How does a small protein hold on to a surface where greasy rings lie among negative charges? The site on immunity protein 8 of a Rhizobium polymorphic toxin system mixes tryptophans with acidic residues, so a binder has to cover the rings without leaving nearby carboxylates short of water or partners.

The target sequence is: MVDTAHGIARRMIKLQISNIVAPDLPGDTWAIDLDAADGHEILDSHSVSFQIQFDVGPADRDWAEHFFVHVITPDGRGARGQKRKFVVLHEYSVSNLKQSLQTAVSACEKEDWEHSLVALRRRFLWEWDMPNG

The starting design, a 70-residue minibinder, is: MKFSKKHKEVFLKYLPKLNEALIILKNERGYSREEAAKIRTRFFKEFGNFKGSDEELKKEIEKFLKDILR

The binder meets the target with an N-terminal loop and two helices. All structures and binding outcomes here are computed predictions, and none comes from an assay. Each variant is compared with its parent, the best design so far. Target residues are marked as such, and all others are the binder's.

Compared with the parent, does R40→Y improve binding? No, predicted binding declines sharply. R40, on helix 2, lies against target H66 and forms a salt bridge with target E127. Tyrosine cannot supply that positive charge, which may be why the variant has no reliable bound structure.

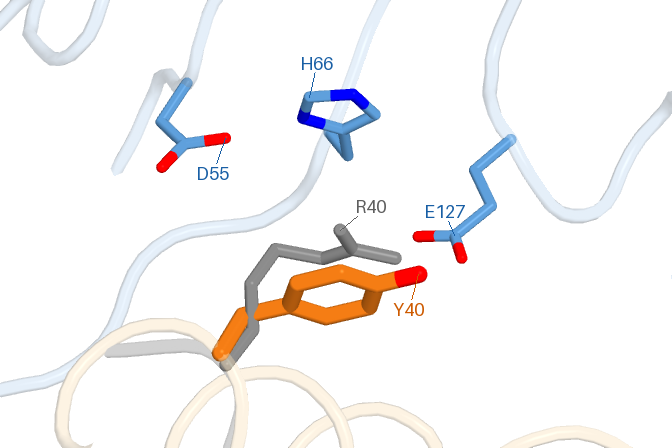
R40→Y is overlaid on the parent's pose near target D55, H66 and E127, with the old side chain gray, the new one orange and target residues blue. Each close-up shows one of several predicted models, with close polar atoms joined by dashes; the text goes by what most predictions agree on, which may be fewer bonds.

Does A37→Y give the binder better affinity than the parent has? No, predicted affinity is poorer. The methyl group of A37, on helix 2, rests on target W63. The variant's placement is uncertain, but a phenol ring plausibly needs more room than this spot offers.

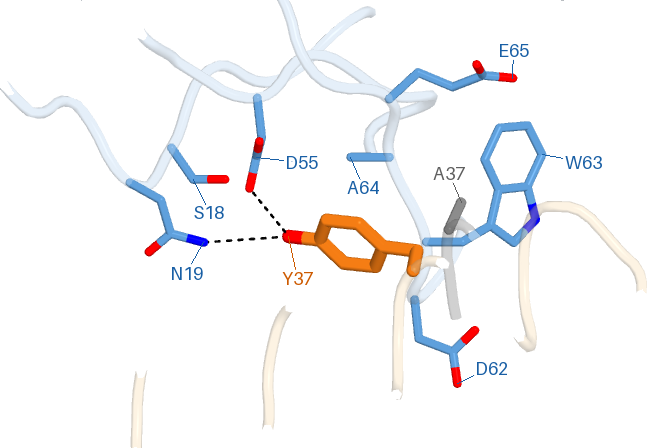
A37→Y is shown with target residues including D62, W63, A64 and E65.

Should we expect K5→R to boost binding? No, expect about the same. In the loop, K5 touches target D28 and A31 and makes a backbone hydrogen bond to target W30. Arginine keeps the charge but only the contact with target D28, suggesting that the others are dispensable here. The starting design remains the parent.

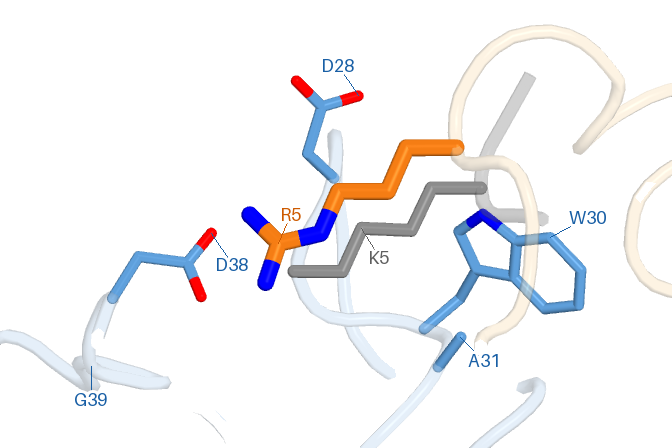
K5→R is shown near target D28, W30 and A31.

Does M1→N + I23→V + A36→L lose affinity? No, it gains predicted affinity. Where M1 has no stable contact, N1 hydrogen-bonds to the backbone of target I17 and touches target S18. On helix 1, V23 meets target W128 as isoleucine does, but gives up target G133. On helix 2, L36 settles against target W128, which alanine only grazes. L22 also joins that ring as R33 leaves it.

An aliphatic cover should suit an indole, though the credit cannot be divided among the changes. All three carry forward into the new parent.

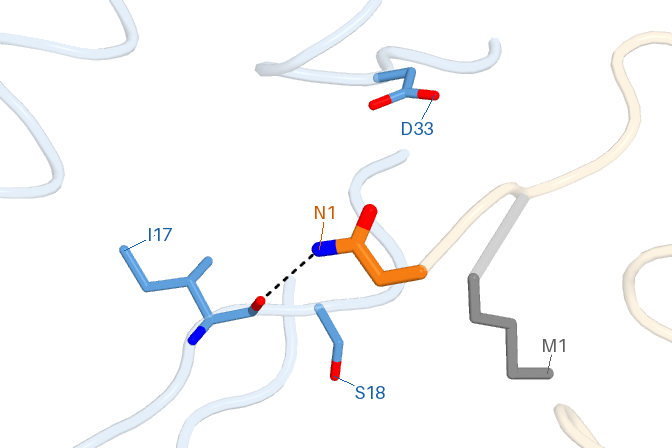
M1→N is shown near target I17, S18 and D33.

Gain, loss or no change from E34→D? A large predicted loss. E34, on helix 2, leans on target W63. Aspartate has the same charge but is one methylene shorter, so reach may matter. With no dependable model of this complex, the size of the loss remains unexplained.

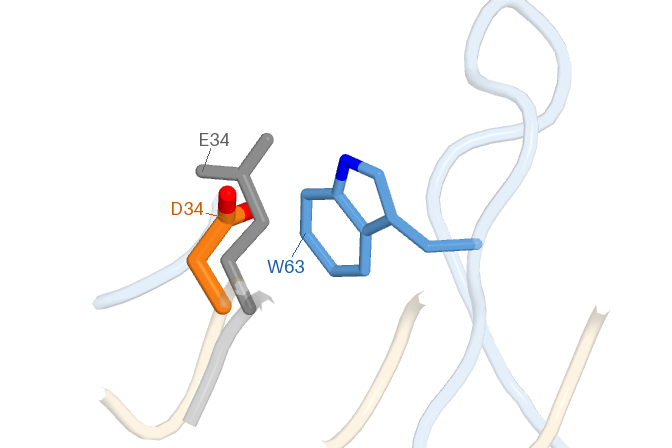
E34→D is shown beside target W63.

Does the A37→V version improve on the parent's binding? No, predicted binding falls steeply. Alanine fits against target W63, whereas the valine variant cannot be placed reliably. Crowding would fit both this result and the one for tyrosine, and valine's β-branch is also less suited to a helix.

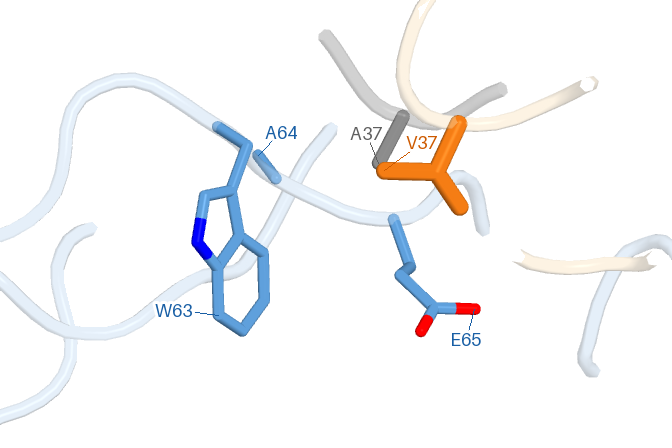
A37→V is shown near target W63, A64 and E65.

Does K38→G bring better affinity? No, computed affinity is poorer. K38, on helix 2, lies along target W63, which glycine hardly reaches, and the distant K5 also loses target A31. Lysine's methylenes probably help cover the ring, and glycine may loosen the helix as well.

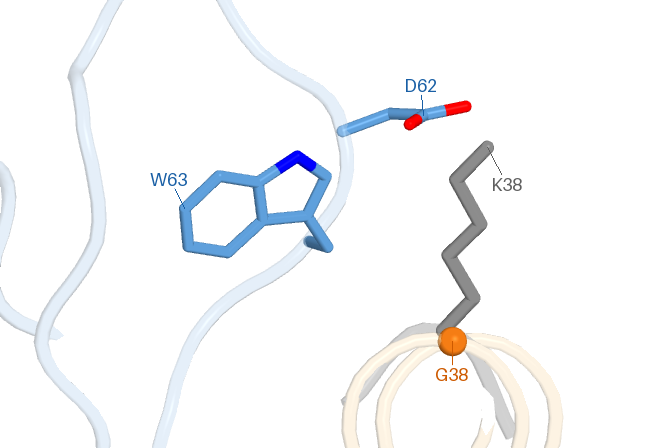
K38→G is shown near target D62 and W63.

Should we expect a boost from F3→W + L12→W + R33→Y? No, expect a large decline. In the loop, F3 touches target V21, W30 and A31, but W3 finds no lasting partner. On helix 1, position 12 moves from target P23 to target V21 and W30. On helix 2, Y33 keeps target W126 and adds target W128, but lacks arginine's salt bridges to target E65 and E114.

K5 also loses target W30 and A31, and K8 loses its hydrogen bond to the backbone of target L25. A displaced loop and lost charge pairing could both contribute.

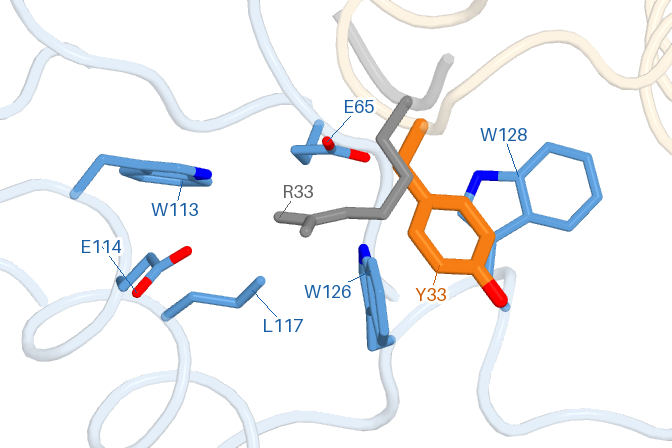
R33→Y is shown near target E65, E114, W126 and W128.

Does the R40→M variant lose affinity? Yes, a great deal in the prediction, and its bound position is unresolved. Methionine is flexible and might still lie against target H66, but it cannot form a salt bridge with target E127. Since tyrosine fares similarly, the missing charge is a likely common cause.

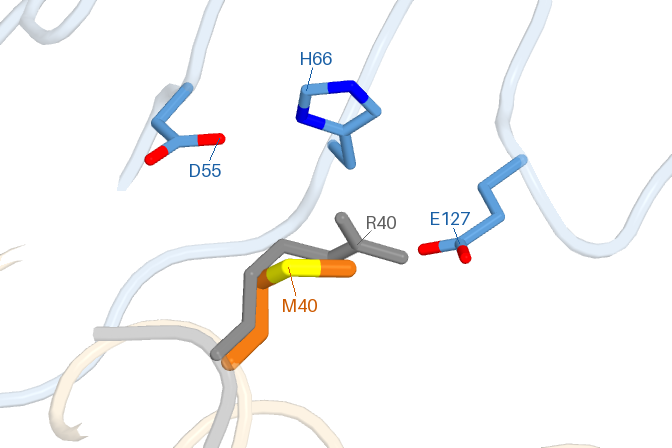
R40→M is shown near target D55, H66 and E127.

Gain, loss or no change from T41→Y? Essentially no predicted change. On helix 2 of the parent, T41 touches target W63 and hydrogen-bonds to the backbone of target A64. Tyrosine drops that bond and spreads over target D62 and W63, apparently an even trade. The parent keeps threonine.

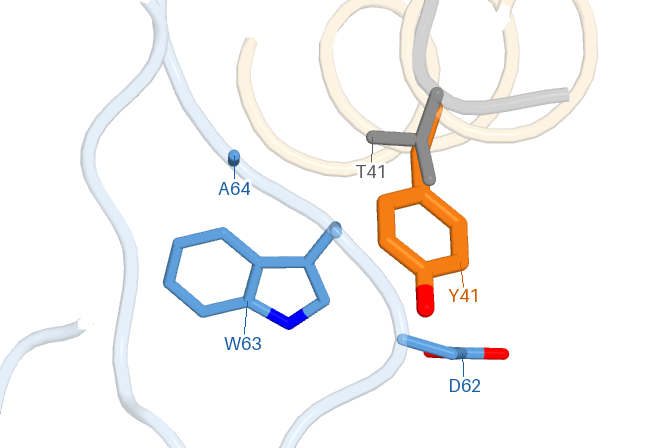
T41→Y is shown near target D62, W63 and A64.

Compared with the parent, does F3→M + K5→V + A37→L bind better? No, predicted binding is far weaker. The parent's F3 and K5 hold the target loop around W30, and A37 meets target W63. No trustworthy structure shows what replaces these contacts. Leucine is a suspect, given the other enlargements of A37, but its effect is not isolated.

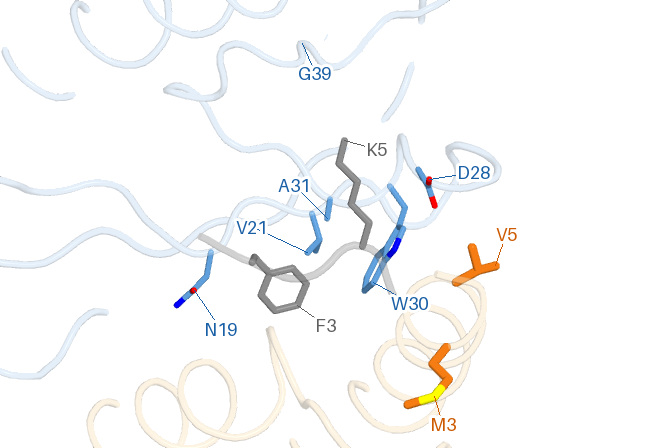
K5→V and F3→M are overlaid on the parent's pose near target V21, D28, W30 and A31.

Does F3→Q give better affinity than the parent has? No, modelled affinity is poorer. Glutamine keeps none of phenylalanine's contacts with target V21, W30 and A31, and the backbone hydrogen bond from K5 to target W30 disappears. A polar amide seems a poor match for this nonpolar patch.

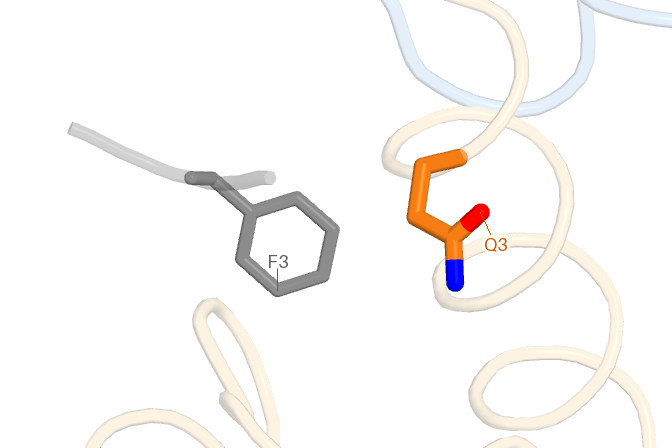
F3→Q is shown with the parent overlaid on the variant's pose and no target residue near enough to draw.

Should we expect L36→F to strengthen binding? No, expect a steep decline. Leucine sits against target W128, while the phenylalanine variant yields no convincing complex. Both side chains are hydrophobic, so the likely difficulty is the size and rigid shape of the ring.

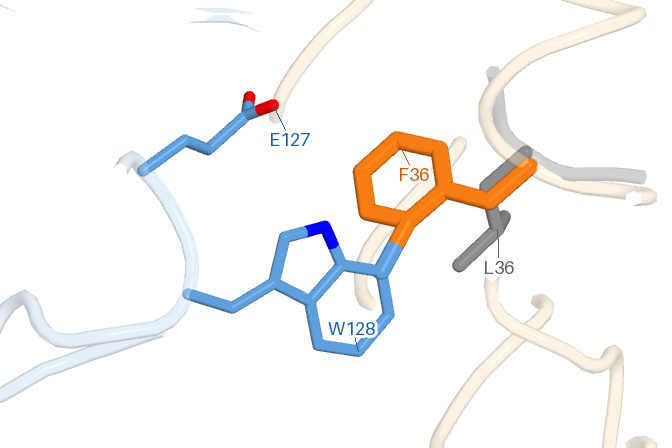
L36→F is shown near target E127 and W128.

Does R33→M cost affinity? Yes, predicted affinity is lost. Methionine stays on target W126 and adds target W128, but forfeits the salt bridges to target E65 and E114. Extra nonpolar contact apparently does not repay the loss of charge pairing.

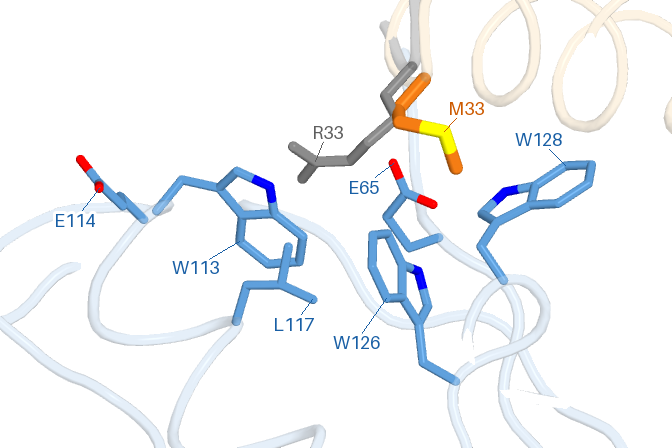
R33→M is shown near target E65, E114, W126 and W128.

Gain, loss or no change from K5→P? A large predicted gain. Proline rests on target W30 and A31, without lysine's contact with target D28 or its backbone hydrogen bond. Nearby, K2 gains a salt bridge to target D33, and F3 leaves target W30 and reaches target N19. Proline restricts the backbone, so it may hold the loop in a shape that suits the target. This variant becomes the parent.

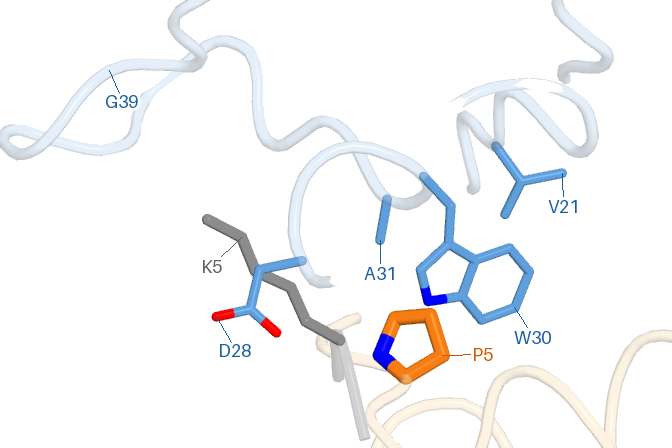
K5→P is shown near target V21, D28, W30 and A31.

Does the F3→I version improve binding over the parent? Yes, predicted binding improves. F3 now touches target N19 and V21, and isoleucine keeps these while adding target W30 and A31. Unlike glutamine it stays nonpolar, and its compact shape may fit the proline-containing loop better than a ring does. The change carries forward.

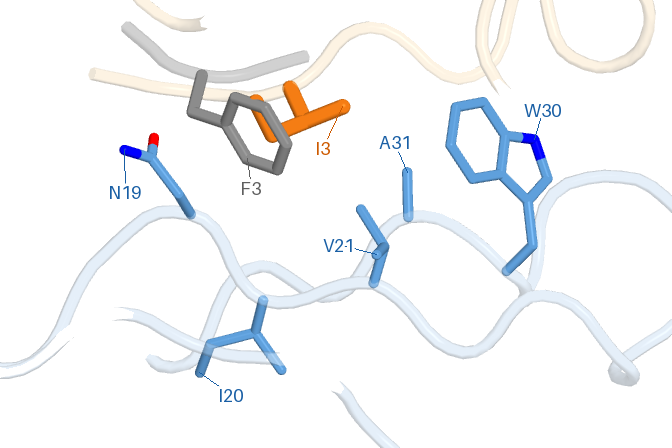
F3→I is shown near target N19, V21, W30 and A31.

Does K2→R + S4→W + R40→Y give better affinity? No, predicted affinity is far poorer, and no bound arrangement is well supported. In the parent's loop, K2 pairs with target D33 and S4 only brushes target W30 and A31, while on helix 2 R40 pairs with target E127. R40→Y alone is very damaging in the starting design and could suffice here, so the loop changes cannot be judged.

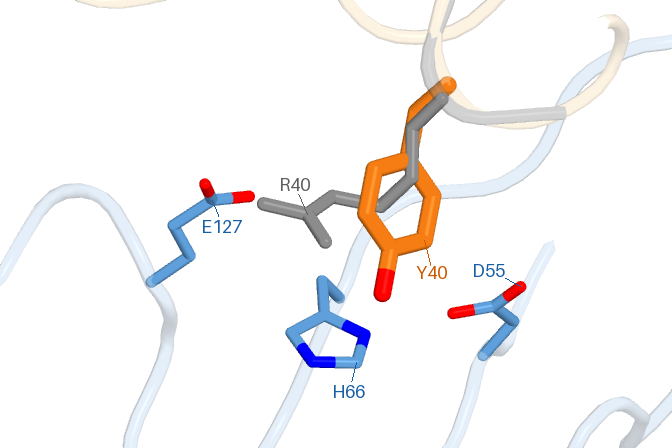
R40→Y is shown near target D55, H66 and E127.

Should we expect K26→Q + R33→L + F44→V to boost binding? No, expect a large decline. On helix 1, Q26 retains little of lysine's contact with target W128, and V23 loses that ring too. L33 touches target W126 and W128 but cannot pair with target E65 and E114. On helix 2, V44 meets target N19 as phenylalanine does. The lost salt bridges probably contribute, as with R33→M, though the other changes may add to the cost.

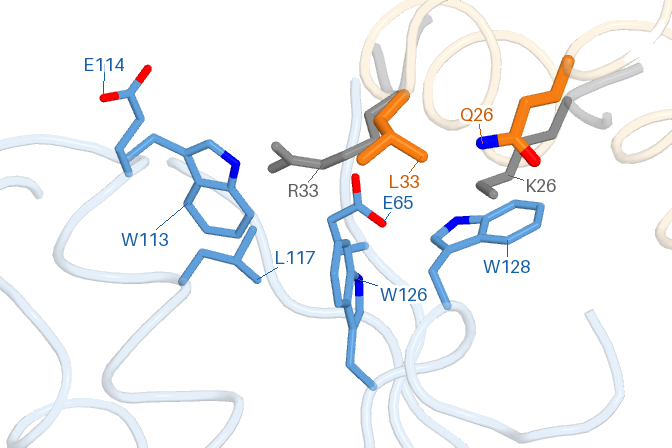
R33→L and K26→Q are shown near target E65, E114, W126 and W128.

The best design overall carries M1→N + F3→I + K5→P + I23→V + A36→L. It is predicted to bind far better than the starting design, and its interface is modelled with confidence.

Its sequence is: NKISPKHKEVFLKYLPKLNEALVILKNERGYSREELAKIRTRFFKEFGNFKGSDEELKKEIEKFLKDILR

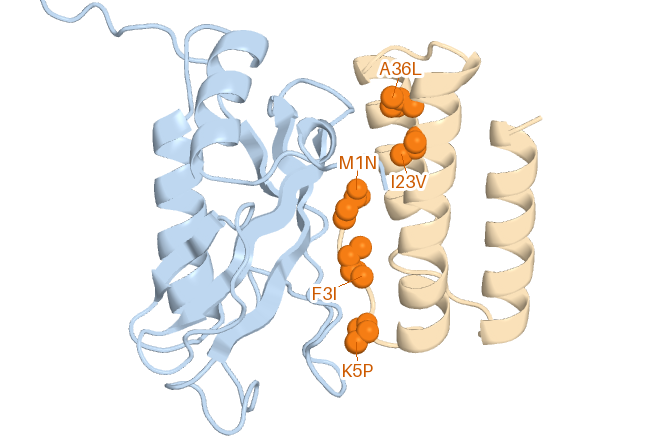
The final complex is shown with the target pale blue, the binder pale orange and side chains that differ from the start as orange spheres.

The predictions favor a binder that fits closely around the target's tryptophans and pairs its acidic residues with positive charges. They favor arginine at position 33, facing target E65 and E114, and at position 40, facing target E127. At target W63 they favor a small A37 flanked by the long side chains of E34 and K38, while position 41 accepts threonine or tyrosine. Target W128 is covered by L22, V23, K26 and L36.

In the loop, the preference is for a compact hydrophobe at position 3 and proline at position 5, with K2 pairing with target D33. In the final model, P5 touches target D28 and makes a backbone hydrogen bond to target W30, whose ring is surrounded by I3, K8, F11 and L12.

The predictions argue against neutral replacements at positions 33 and 40, larger residues at 37, shortening 34 or 38, an aromatic ring at 36 and a polar amide at 3. Although the site is rich in tryptophan, no variant that introduces an aromatic residue is predicted to bind better than its parent.